# Designing a nanobody against a plasmid stabilization protein

The target is a plasmid stabilization protein from unclassified Bacteroidota.

Target sequence: MEIVWSERASQNLHHIYEYIAHDSVYYAERFVSKMVVSIEKQLISFPHTGRFVPELTHTPYHFLKEVIFGNYRILYNPDNLPHKITIIAVVHAKQKIQKLPIEDWVIE

Starting nanobody, numbered sequentially along the chain: EVQLVESGGGLVQAGGSLRLFCAASGFIFMIHDMAWLRQAPGKRREWVALIKTNGSTEYADSVKDRFTISRDNAKNTVSLQMNSLKPEDTAIYFCARENLNKYDLWGQGTQVTVSS

A model of the two together, with the target as the first chain:
């Protein structure tokens, strides 16, 4: 089972890193590293452990699931390709998913 | 431990090809833009190529169409394929990480020597 981080998800992590790094590069490295390791370990072991994203139930993207790390929601597709789990986005819990351009996130 | 390690340098005749590799460890590779730079004897270190997190690439005019930068986020590597090499390409080549518009992490470099 392989974890693939989309371009969008990588950019989300980059922005989180930069936000923290303005105060502490050391803490930014540690925080982002712990997030990535935690997400990958959890999803490799239990690909379907996340819940379906409630805000997307009545949309074409109802298949997306999420897991939580701190104040972040990690949106992923457990069944994108055989033996692959795709991380679609990493968003802050205060973000309103229905206001975000989800269509742009799921395009390969 | 945070580091970049270059390899693949050597001696090659003009017109030849060489592939450089850079292995990254100790940091989350996929979220950083990466670059190759080079330094010829007696000259300043110069930028050669950049690959962004989204995969887009940029090249110095002197190497455009001859060099190709690529990355493998699964293996934490950056590569530089160098074709149609010229004696002017002789230099120590460095892999670097871009962070906050600066190159904040460097490898020790790998020597490329192009003989005529």
């Amino acid at each position: 089972m392989e974890i693939v981080w989309s371009e969008r998800a990588s950019q989300n992590l980059h922005h989180i890193y930069e936000y923290i790094a303005h105060d502490s590069v050391y803490y930014a490295e540690r925080f982002v590293s712990k997030m990535v390791v935690s997400i990958e370990k959890q999803l490799i072991s239990f690909p379907h452990t996340g819940r379906f994203v409630p805000e997307l139930t009545h949309t074409p993207y109802h298949f997306l699931k999420e897991v939580i790390f701190g104040n972040y929601r990690i949106l992923y597709n457990p069944d994108n390709l055989p033996h692959k789990i795709t991380i679609i986005a990493v968003v802050h819990a205060k973000q309103k998913i229905q206001k975000l351009p989800i269509e742009d996130w799921v395009i390969e | 431990e945070v580091q970049l390690v270059e390899s693949g340098g050597g001696l090659v005749q003009a017109g030849g090809s060489l592939r450089l590799f850079c292995a990254a460890s100790g940091f989350i590779f996929m979220i950083h833009d990466m670059a190759w730079l080079r330094q010829a004897p007696g000259k300043r270190r110069e930028w050669v190529a950049l690959i962004k997190t989204n995969g887009s690439t940029e090249y110095a005019d002197s190497v455009k169409d001859r060099f190709t930068i690529s990355r493998d986020n699964a293996k934490n590597t950056v590569s530089l394929q160098m074709n149609s090499l010229k004696p002017e390409d002789t230099a120590i080549y460095f892999c670097a990480r871009e962070n906050l518009n600066k190159y904040d992490l460097w490898g020790q470099g790998t020597q490329v020597t192009v003989s005529s």

All structures here are computed, and each effect comes from comparing predicted interfaces, not from measurement.

## Trial 1

Problem: In the binder's CDR1 loop, isoleucine 28 rests against the target's Ser33 and Val36. What does changing it to valine do?

Solution: The change is predicted to strengthen binding, and it is kept. Val28 touches target Val32 and Ser33, so the shorter side chain may sit more comfortably on this helix, though the contacts give no clear reason.

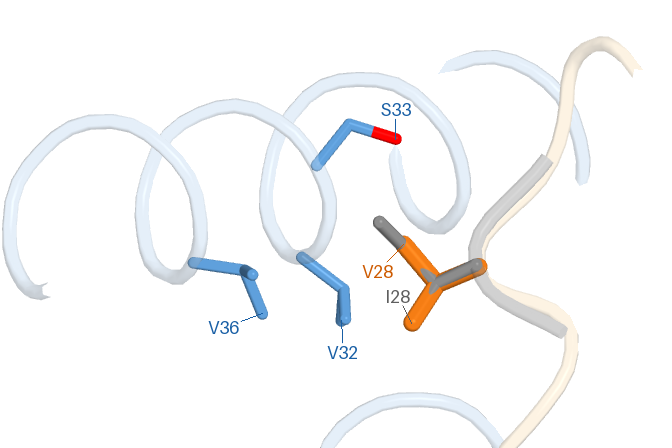
Isoleucine 28 to valine near target Val32, Ser33 and Val36, with the old side chain gray, the new one orange and target residues blue. Each close-up shows one of several predicted models, with close polar atoms joined by dashes; some don't hold up in repeat predictions, and the text doesn't count them.

## Trial 2

Problem: The binder's CDR3 residue Asn99 lies against target Tyr17 and hydrogen-bonds to it. What follows from changing asparagine 99 to valine?

Solution: Predicted binding strengthens greatly, and Val99 joins the current lead. The hydrogen bond goes but the packing remains, suggesting that a nonpolar neighbor suits the tyrosine ring better than an amide that is costly to strip of water.

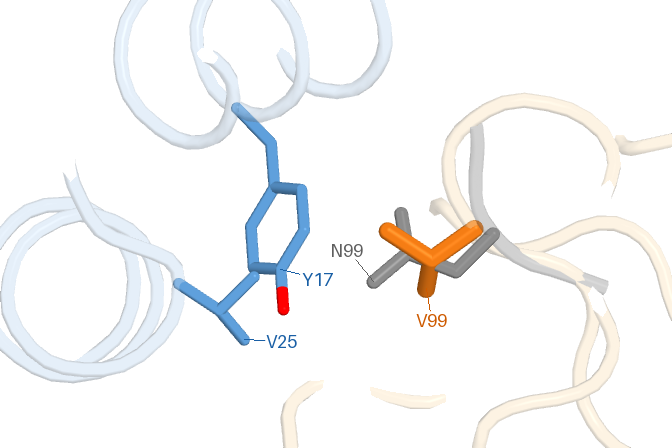
Asparagine 99 to valine, with target Tyr17 and Val25.

## Trial 3

Problem: Binder Phe27, in CDR1, only grazes target Glu29. How does phenylalanine 27 to asparagine fare?

Solution: It is predicted to weaken binding and is dropped. Asn27 touches and hydrogen-bonds to target Ser33, and binder Met30 gains contact with target Val36. These gains leave the setback unexplained.

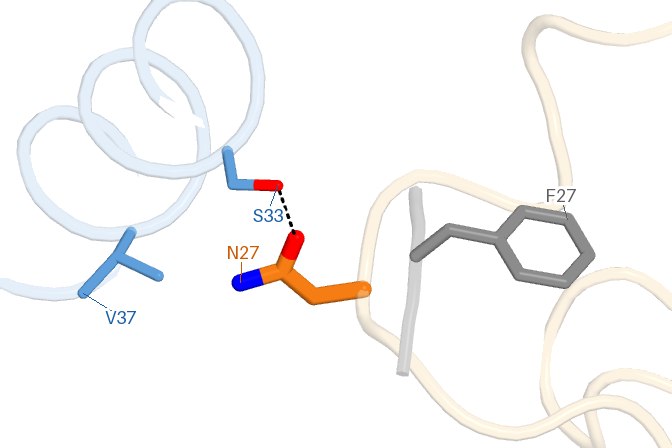
Phenylalanine 27 to asparagine near target Ser33 and Val37, with the old binder overlaid on the new pose.

## Trial 4

Problem: In the binder's CDR2, Thr53 touches target His14. What is the effect of threonine 53 to arginine?

Solution: Stronger binding is predicted, so Arg53 is carried forward. It keeps the His14 contact, adds target Gln11 and forms a salt bridge with target Glu7. Both reach and charge plausibly help.

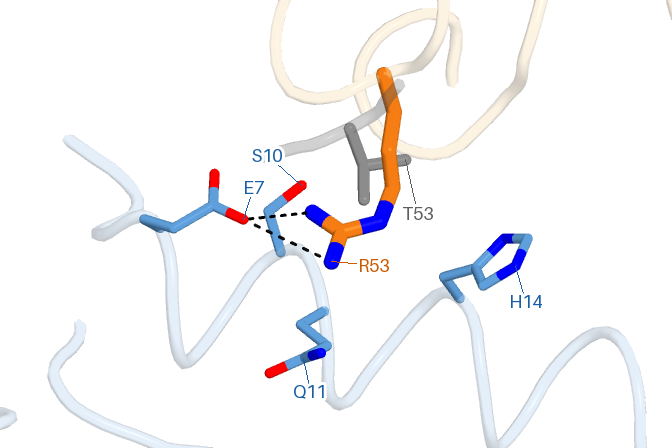
Threonine 53 to arginine, with target Glu7, Ser10, Gln11 and His14.

## Trial 5

Problem: Binder Val28 now contacts target Val32, Ser33 and Val36. What happens on reverting valine 28 to isoleucine?

Solution: Predicted binding is essentially unchanged, and Val28 stays. Isoleucine meets the same residues, so valine's earlier advantage seems to depend on its surroundings.

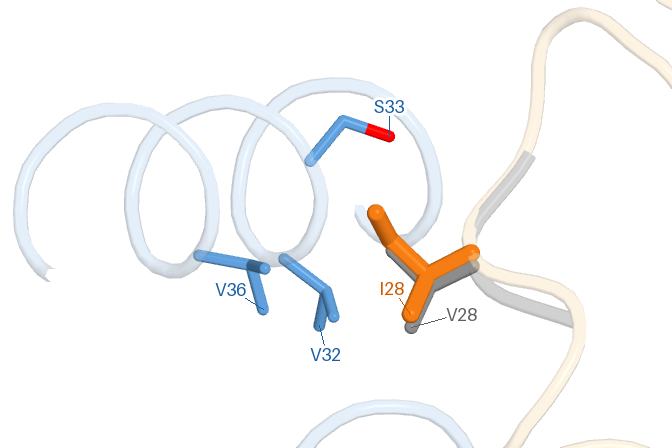
Valine 28 to isoleucine, with target Val32, Ser33 and Val36.

## Trial 6

Problem: Binder Ile31, in CDR1, nestles against target Ser10, Leu13, His14 and Tyr17, with a backbone hydrogen bond to His14. What does isoleucine 31 to valine do?

Solution: This change is predicted to weaken binding and is discarded. Val31 retains the hydrogen bond but loses Ser10 and Tyr17, probably because it is too short to fill the space.

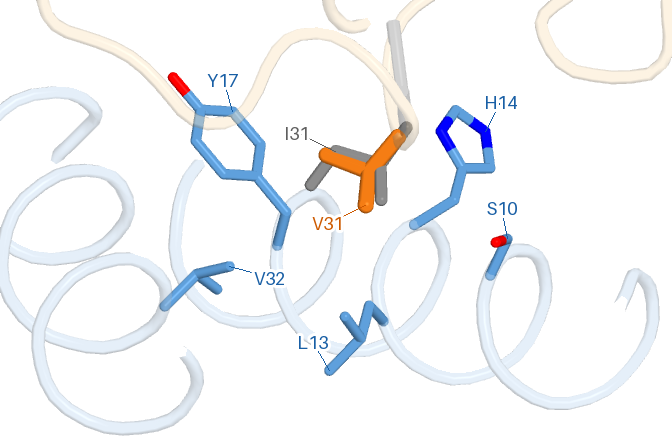
Isoleucine 31 to valine, with target Ser10, Leu13, His14, Tyr17 and Val32.

## Trial 7

Problem: Binder Met30 touches Trp5 on a target strand, while binder Arg53 engages target Glu7, Gln11 and His14. What comes of changing methionine 30 to phenylalanine and arginine 53 to tyrosine?

Solution: Together they are predicted to strengthen binding, and both enter the current lead. Phe30 contacts target Trp5, Ser10 and Leu13. Tyr53 gives up the salt bridge and lies along target Ser10, Gln11 and His14. Broader packing by the rings may be responsible, but neither change can be credited separately.

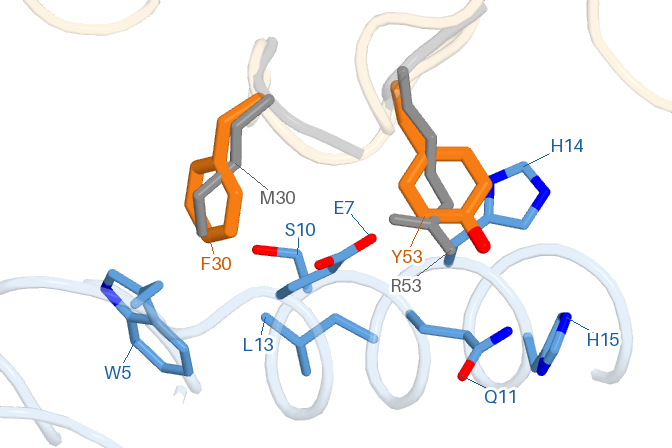
Methionine 30 to phenylalanine and arginine 53 to tyrosine, with target Trp5, Glu7, Ser10, Gln11, Leu13, His14 and His15.

## Trial 8

Problem: The binder's CDR3 residue Leu100 sits against target Glu18, Ala21 and His22. How does leucine 100 to tyrosine compare?

Solution: Binding is expected to weaken, so Leu100 remains. Tyr100 touches only His22, suggesting that a flat ring cannot settle near Ala21 as leucine does.

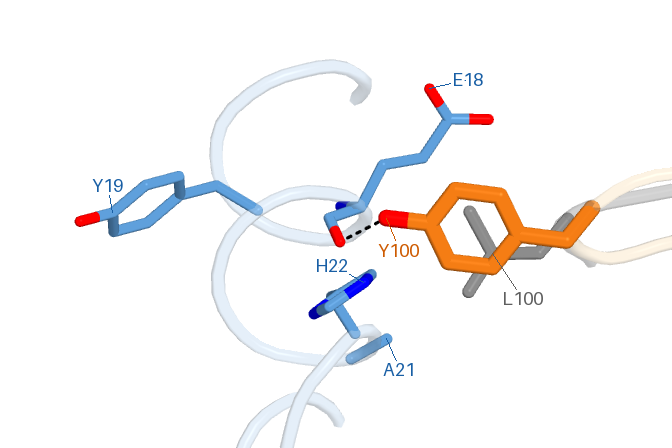
Leucine 100 to tyrosine, with target Glu18, Tyr19, Ala21 and His22.

## Trial 9

Problem: Binder Ile31 currently contacts target Leu13, His14 and Tyr17. What results from isoleucine 31 to tyrosine?

Solution: The prediction is weaker binding, and Ile31 stays. Tyr31 keeps those contacts and the backbone hydrogen bond, and reaches target Val32. However, binder Val28 loses Val32, and binder Arg97 loses its hydrogen bond to target Tyr17. The larger ring appears to crowd its neighbors.

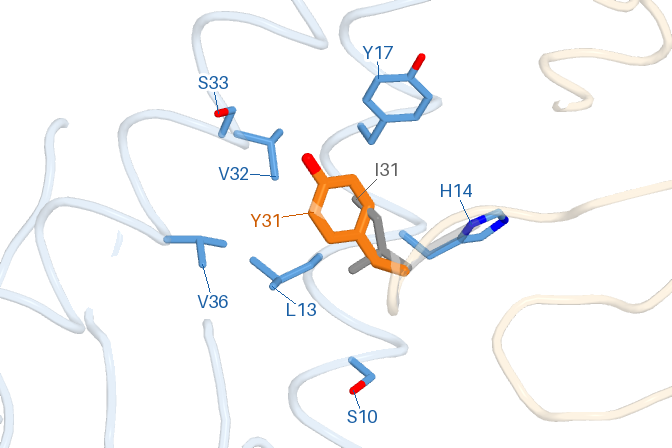
Isoleucine 31 to tyrosine, with target Ser10, Leu13, His14, Tyr17, Val32, Ser33 and Val36.

## Trial 10

Problem: Binder Phe27 makes only glancing contact with target Glu29. What does phenylalanine 27 to leucine do?

Solution: Predicted binding holds steady, and the change is not adopted. Leu27 is just as peripheral, so the ring seems to add little directly.

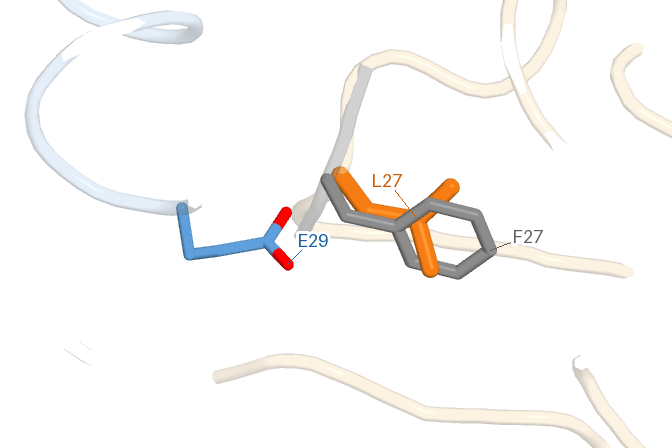
Phenylalanine 27 to leucine, with target Glu29.

## Trial 11

Problem: At the same binder position, on the fringe of target Glu29, what follows from phenylalanine 27 to glutamate?

Solution: No appreciable shift in binding is predicted, so Phe27 remains. Glu27 touches target Ser33 and Val37. Binder Val2 and Phe30 gain contacts with target Glu29 and Val36 respectively, and binder Leu100 gains a backbone hydrogen bond to target Glu18, while binder Val28 loses Ser33. The rearrangements apparently balance out.

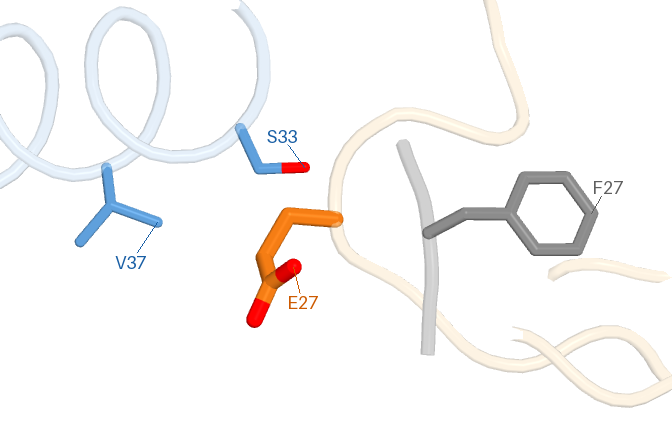
Phenylalanine 27 to glutamate near target Ser33 and Val37, with the old binder overlaid on the new pose.

## Trial 12

Problem: Binder Leu100 covers target Glu18, Ala21 and His22. What is the effect of leucine 100 to histidine?

Solution: Histidine is predicted to weaken binding and is set aside. It touches Ala21 and His22 and hydrogen-bonds to the backbone of Glu18 and His22, but no longer packs against Glu18. Those bonds seem a poor trade for leucine's nonpolar fit.

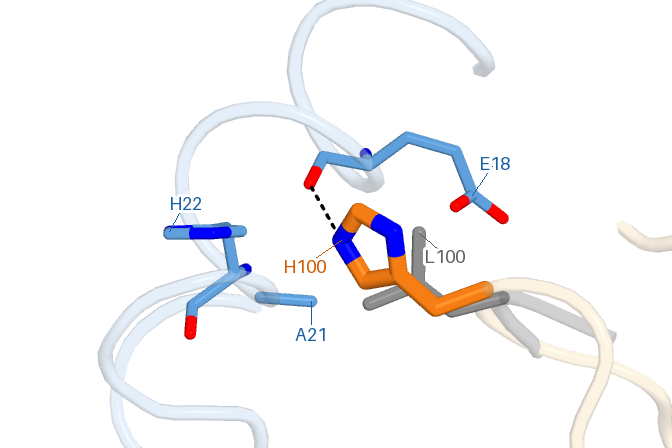
Leucine 100 to histidine, with target Glu18, Ala21 and His22.

## Trial 13

Problem: Binder Phe30 contacts target Trp5, Ser10 and Leu13, and binder Tyr53 contacts target Ser10, Gln11 and His14. How do phenylalanine 30 to tyrosine and tyrosine 53 to histidine fare together?

Solution: The pair weakens predicted binding, and neither is kept. Tyr30 loses Leu13, while His53 retains only His14, now with a hydrogen bond. Binder Val28 also loses target Val32. Reduced packing is the likely cause, and either change could be responsible.

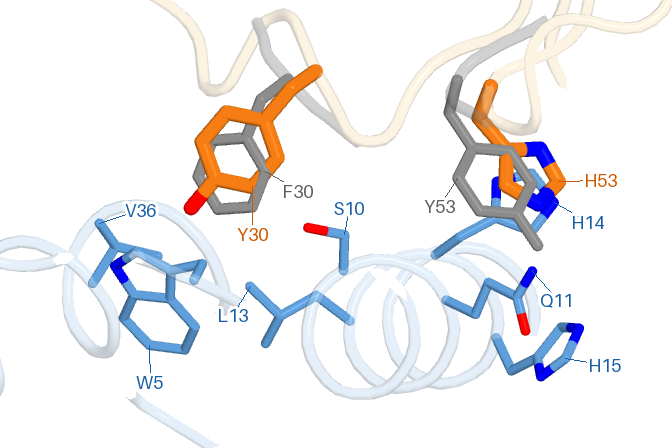
Phenylalanine 30 to tyrosine and tyrosine 53 to histidine, with target Trp5, Ser10, Gln11, Leu13, His14, His15 and Val36.

## Trial 14

Problem: Binder Val28 meets target Val32, Ser33 and Val36, and binder Tyr53 meets target Ser10, Gln11 and His14. What happens with valine 28 to isoleucine plus tyrosine 53 to aspartate?

Solution: Much weaker binding is predicted, and both are dropped. Ile28 loses Val32, and Asp53 scarcely reaches tyrosine's partners. Since Ile28 alone made little difference in trial 5, suspicion falls on aspartate, which is short and may be repelled by target Glu7.

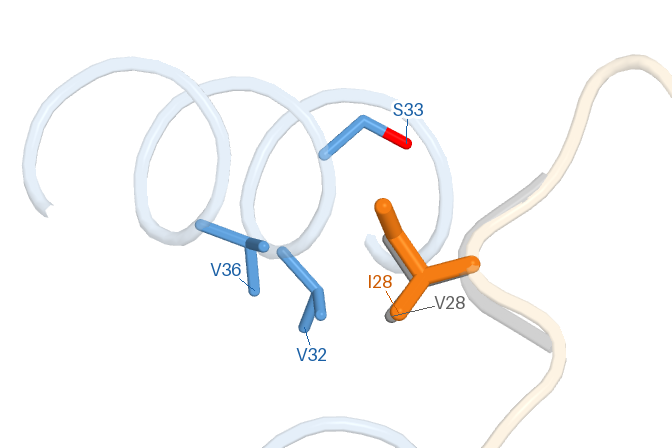
Valine 28 to isoleucine, with target Val32, Ser33 and Val36.

## Trial 15

Problem: Binder Tyr53 lies across target Ser10, Gln11 and His14. What does reverting tyrosine 53 to threonine do?

Solution: Predicted binding weakens sharply, so Tyr53 stays. The binder adopts a different pose, with Thr53 merely brushing target Glu29. Tyrosine's broad contact probably helps anchor the current lead.

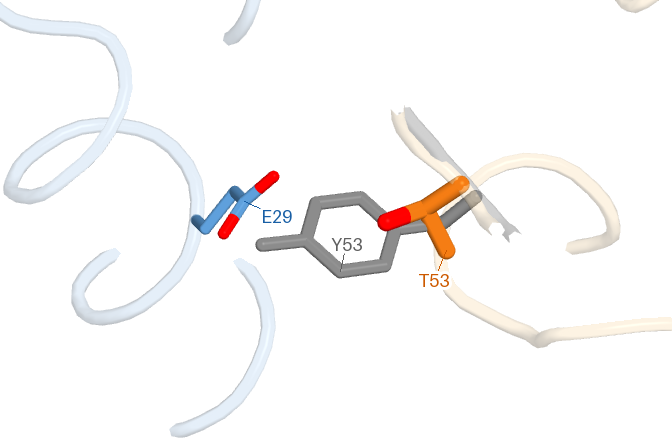
Tyrosine 53 to threonine near target Glu29, with the old binder overlaid on the new pose.

## Trial 16

Problem: Binder Val28 touches target Val32, Ser33 and Val36, and binder Phe30 touches target Trp5, Ser10 and Leu13. What comes of valine 28 to isoleucine with phenylalanine 30 to leucine?

Solution: The combination is predicted to weaken binding and is discarded. Ile28 keeps valine's contacts, whereas Leu30 loses Leu13, making position 30 the likelier cause.

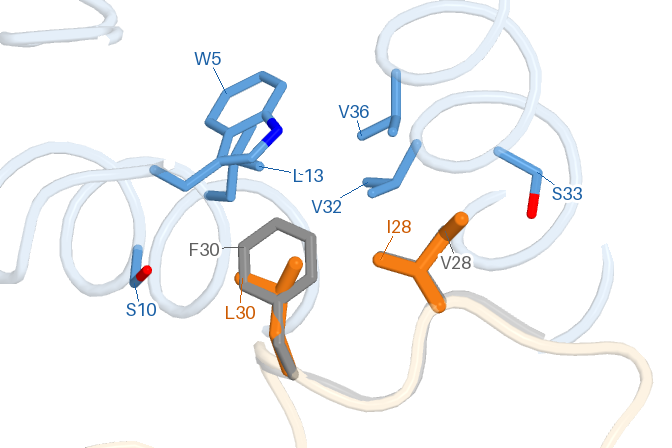
Valine 28 to isoleucine and phenylalanine 30 to leucine, with target Trp5, Ser10, Leu13, Val32, Ser33 and Val36.

## Trial 17

Problem: Binder Phe30 and Ile31 together cover target Trp5, Ser10, Leu13, His14 and Tyr17. How do phenylalanine 30 to glutamine and isoleucine 31 to threonine fare?

Solution: They are predicted to weaken binding greatly, and neither is kept. Gln30 only skims Trp5 and Leu13. Thr31 preserves the backbone hydrogen bond to His14 but packs against Leu13 alone. Smaller polar side chains probably cover this largely hydrophobic patch poorly, though their separate effects are unknown.

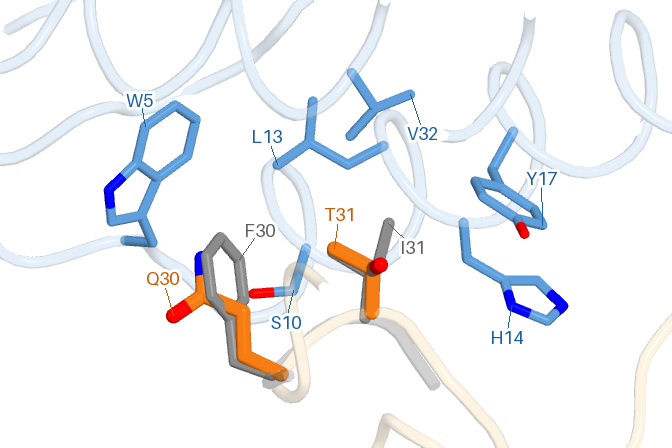
Phenylalanine 30 to glutamine and isoleucine 31 to threonine, with target Trp5, Ser10, Leu13, His14, Tyr17 and Val32.

## What this target wants from a binder

The best design comes from trial 7 and carries Val28, Phe30, Tyr53 and Val99. Its interface is confidently modelled, and it is predicted to bind much more strongly than the starting nanobody.

Final sequence: EVQLVESGGGLVQAGGSLRLFCAASGFVFFIHDMAWLRQAPGKRREWVALIKYNGSTEYADSVKDRFTISRDNAKNTVSLQMNSLKPEDTAIYFCAREVLNKYDLWGQGTQVTVSS

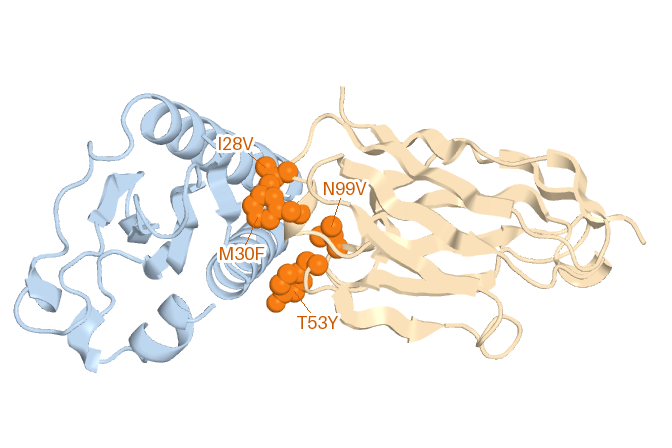
The final complex, with the target pale blue, the binder pale orange and side chains that differ from the start as orange spheres.

The predictions favor close, mostly nonpolar packing on the target's helical surface. In CDR1, they prefer phenylalanine at 30, spanning target Trp5, Ser10 and Leu13, and isoleucine at 31, fitted against target Leu13, His14 and Tyr17. Position 28 accepts valine or isoleucine. In CDR2, position 53 favors a long or broad side chain that reaches target Gln11 and His14, with tyrosine in the best design. In CDR3, valine suits 99 beside target Tyr17, and leucine suits 100 against target Glu18, Ala21 and His22.

Binder His32 also touches target Tyr17, and binder Arg97 hydrogen-bonds to it and forms a salt bridge with target Glu29, but neither position is varied here.

The predictions argue against short side chains at 53, shrinking or enlarging Ile31, tyrosine or histidine at 100, and polar replacements at 30 and 31 together. Peripheral position 27 tolerates leucine or glutamate, but asparagine is disfavored. On this surface, an added hydrogen bond does not appear to make up for lost packing.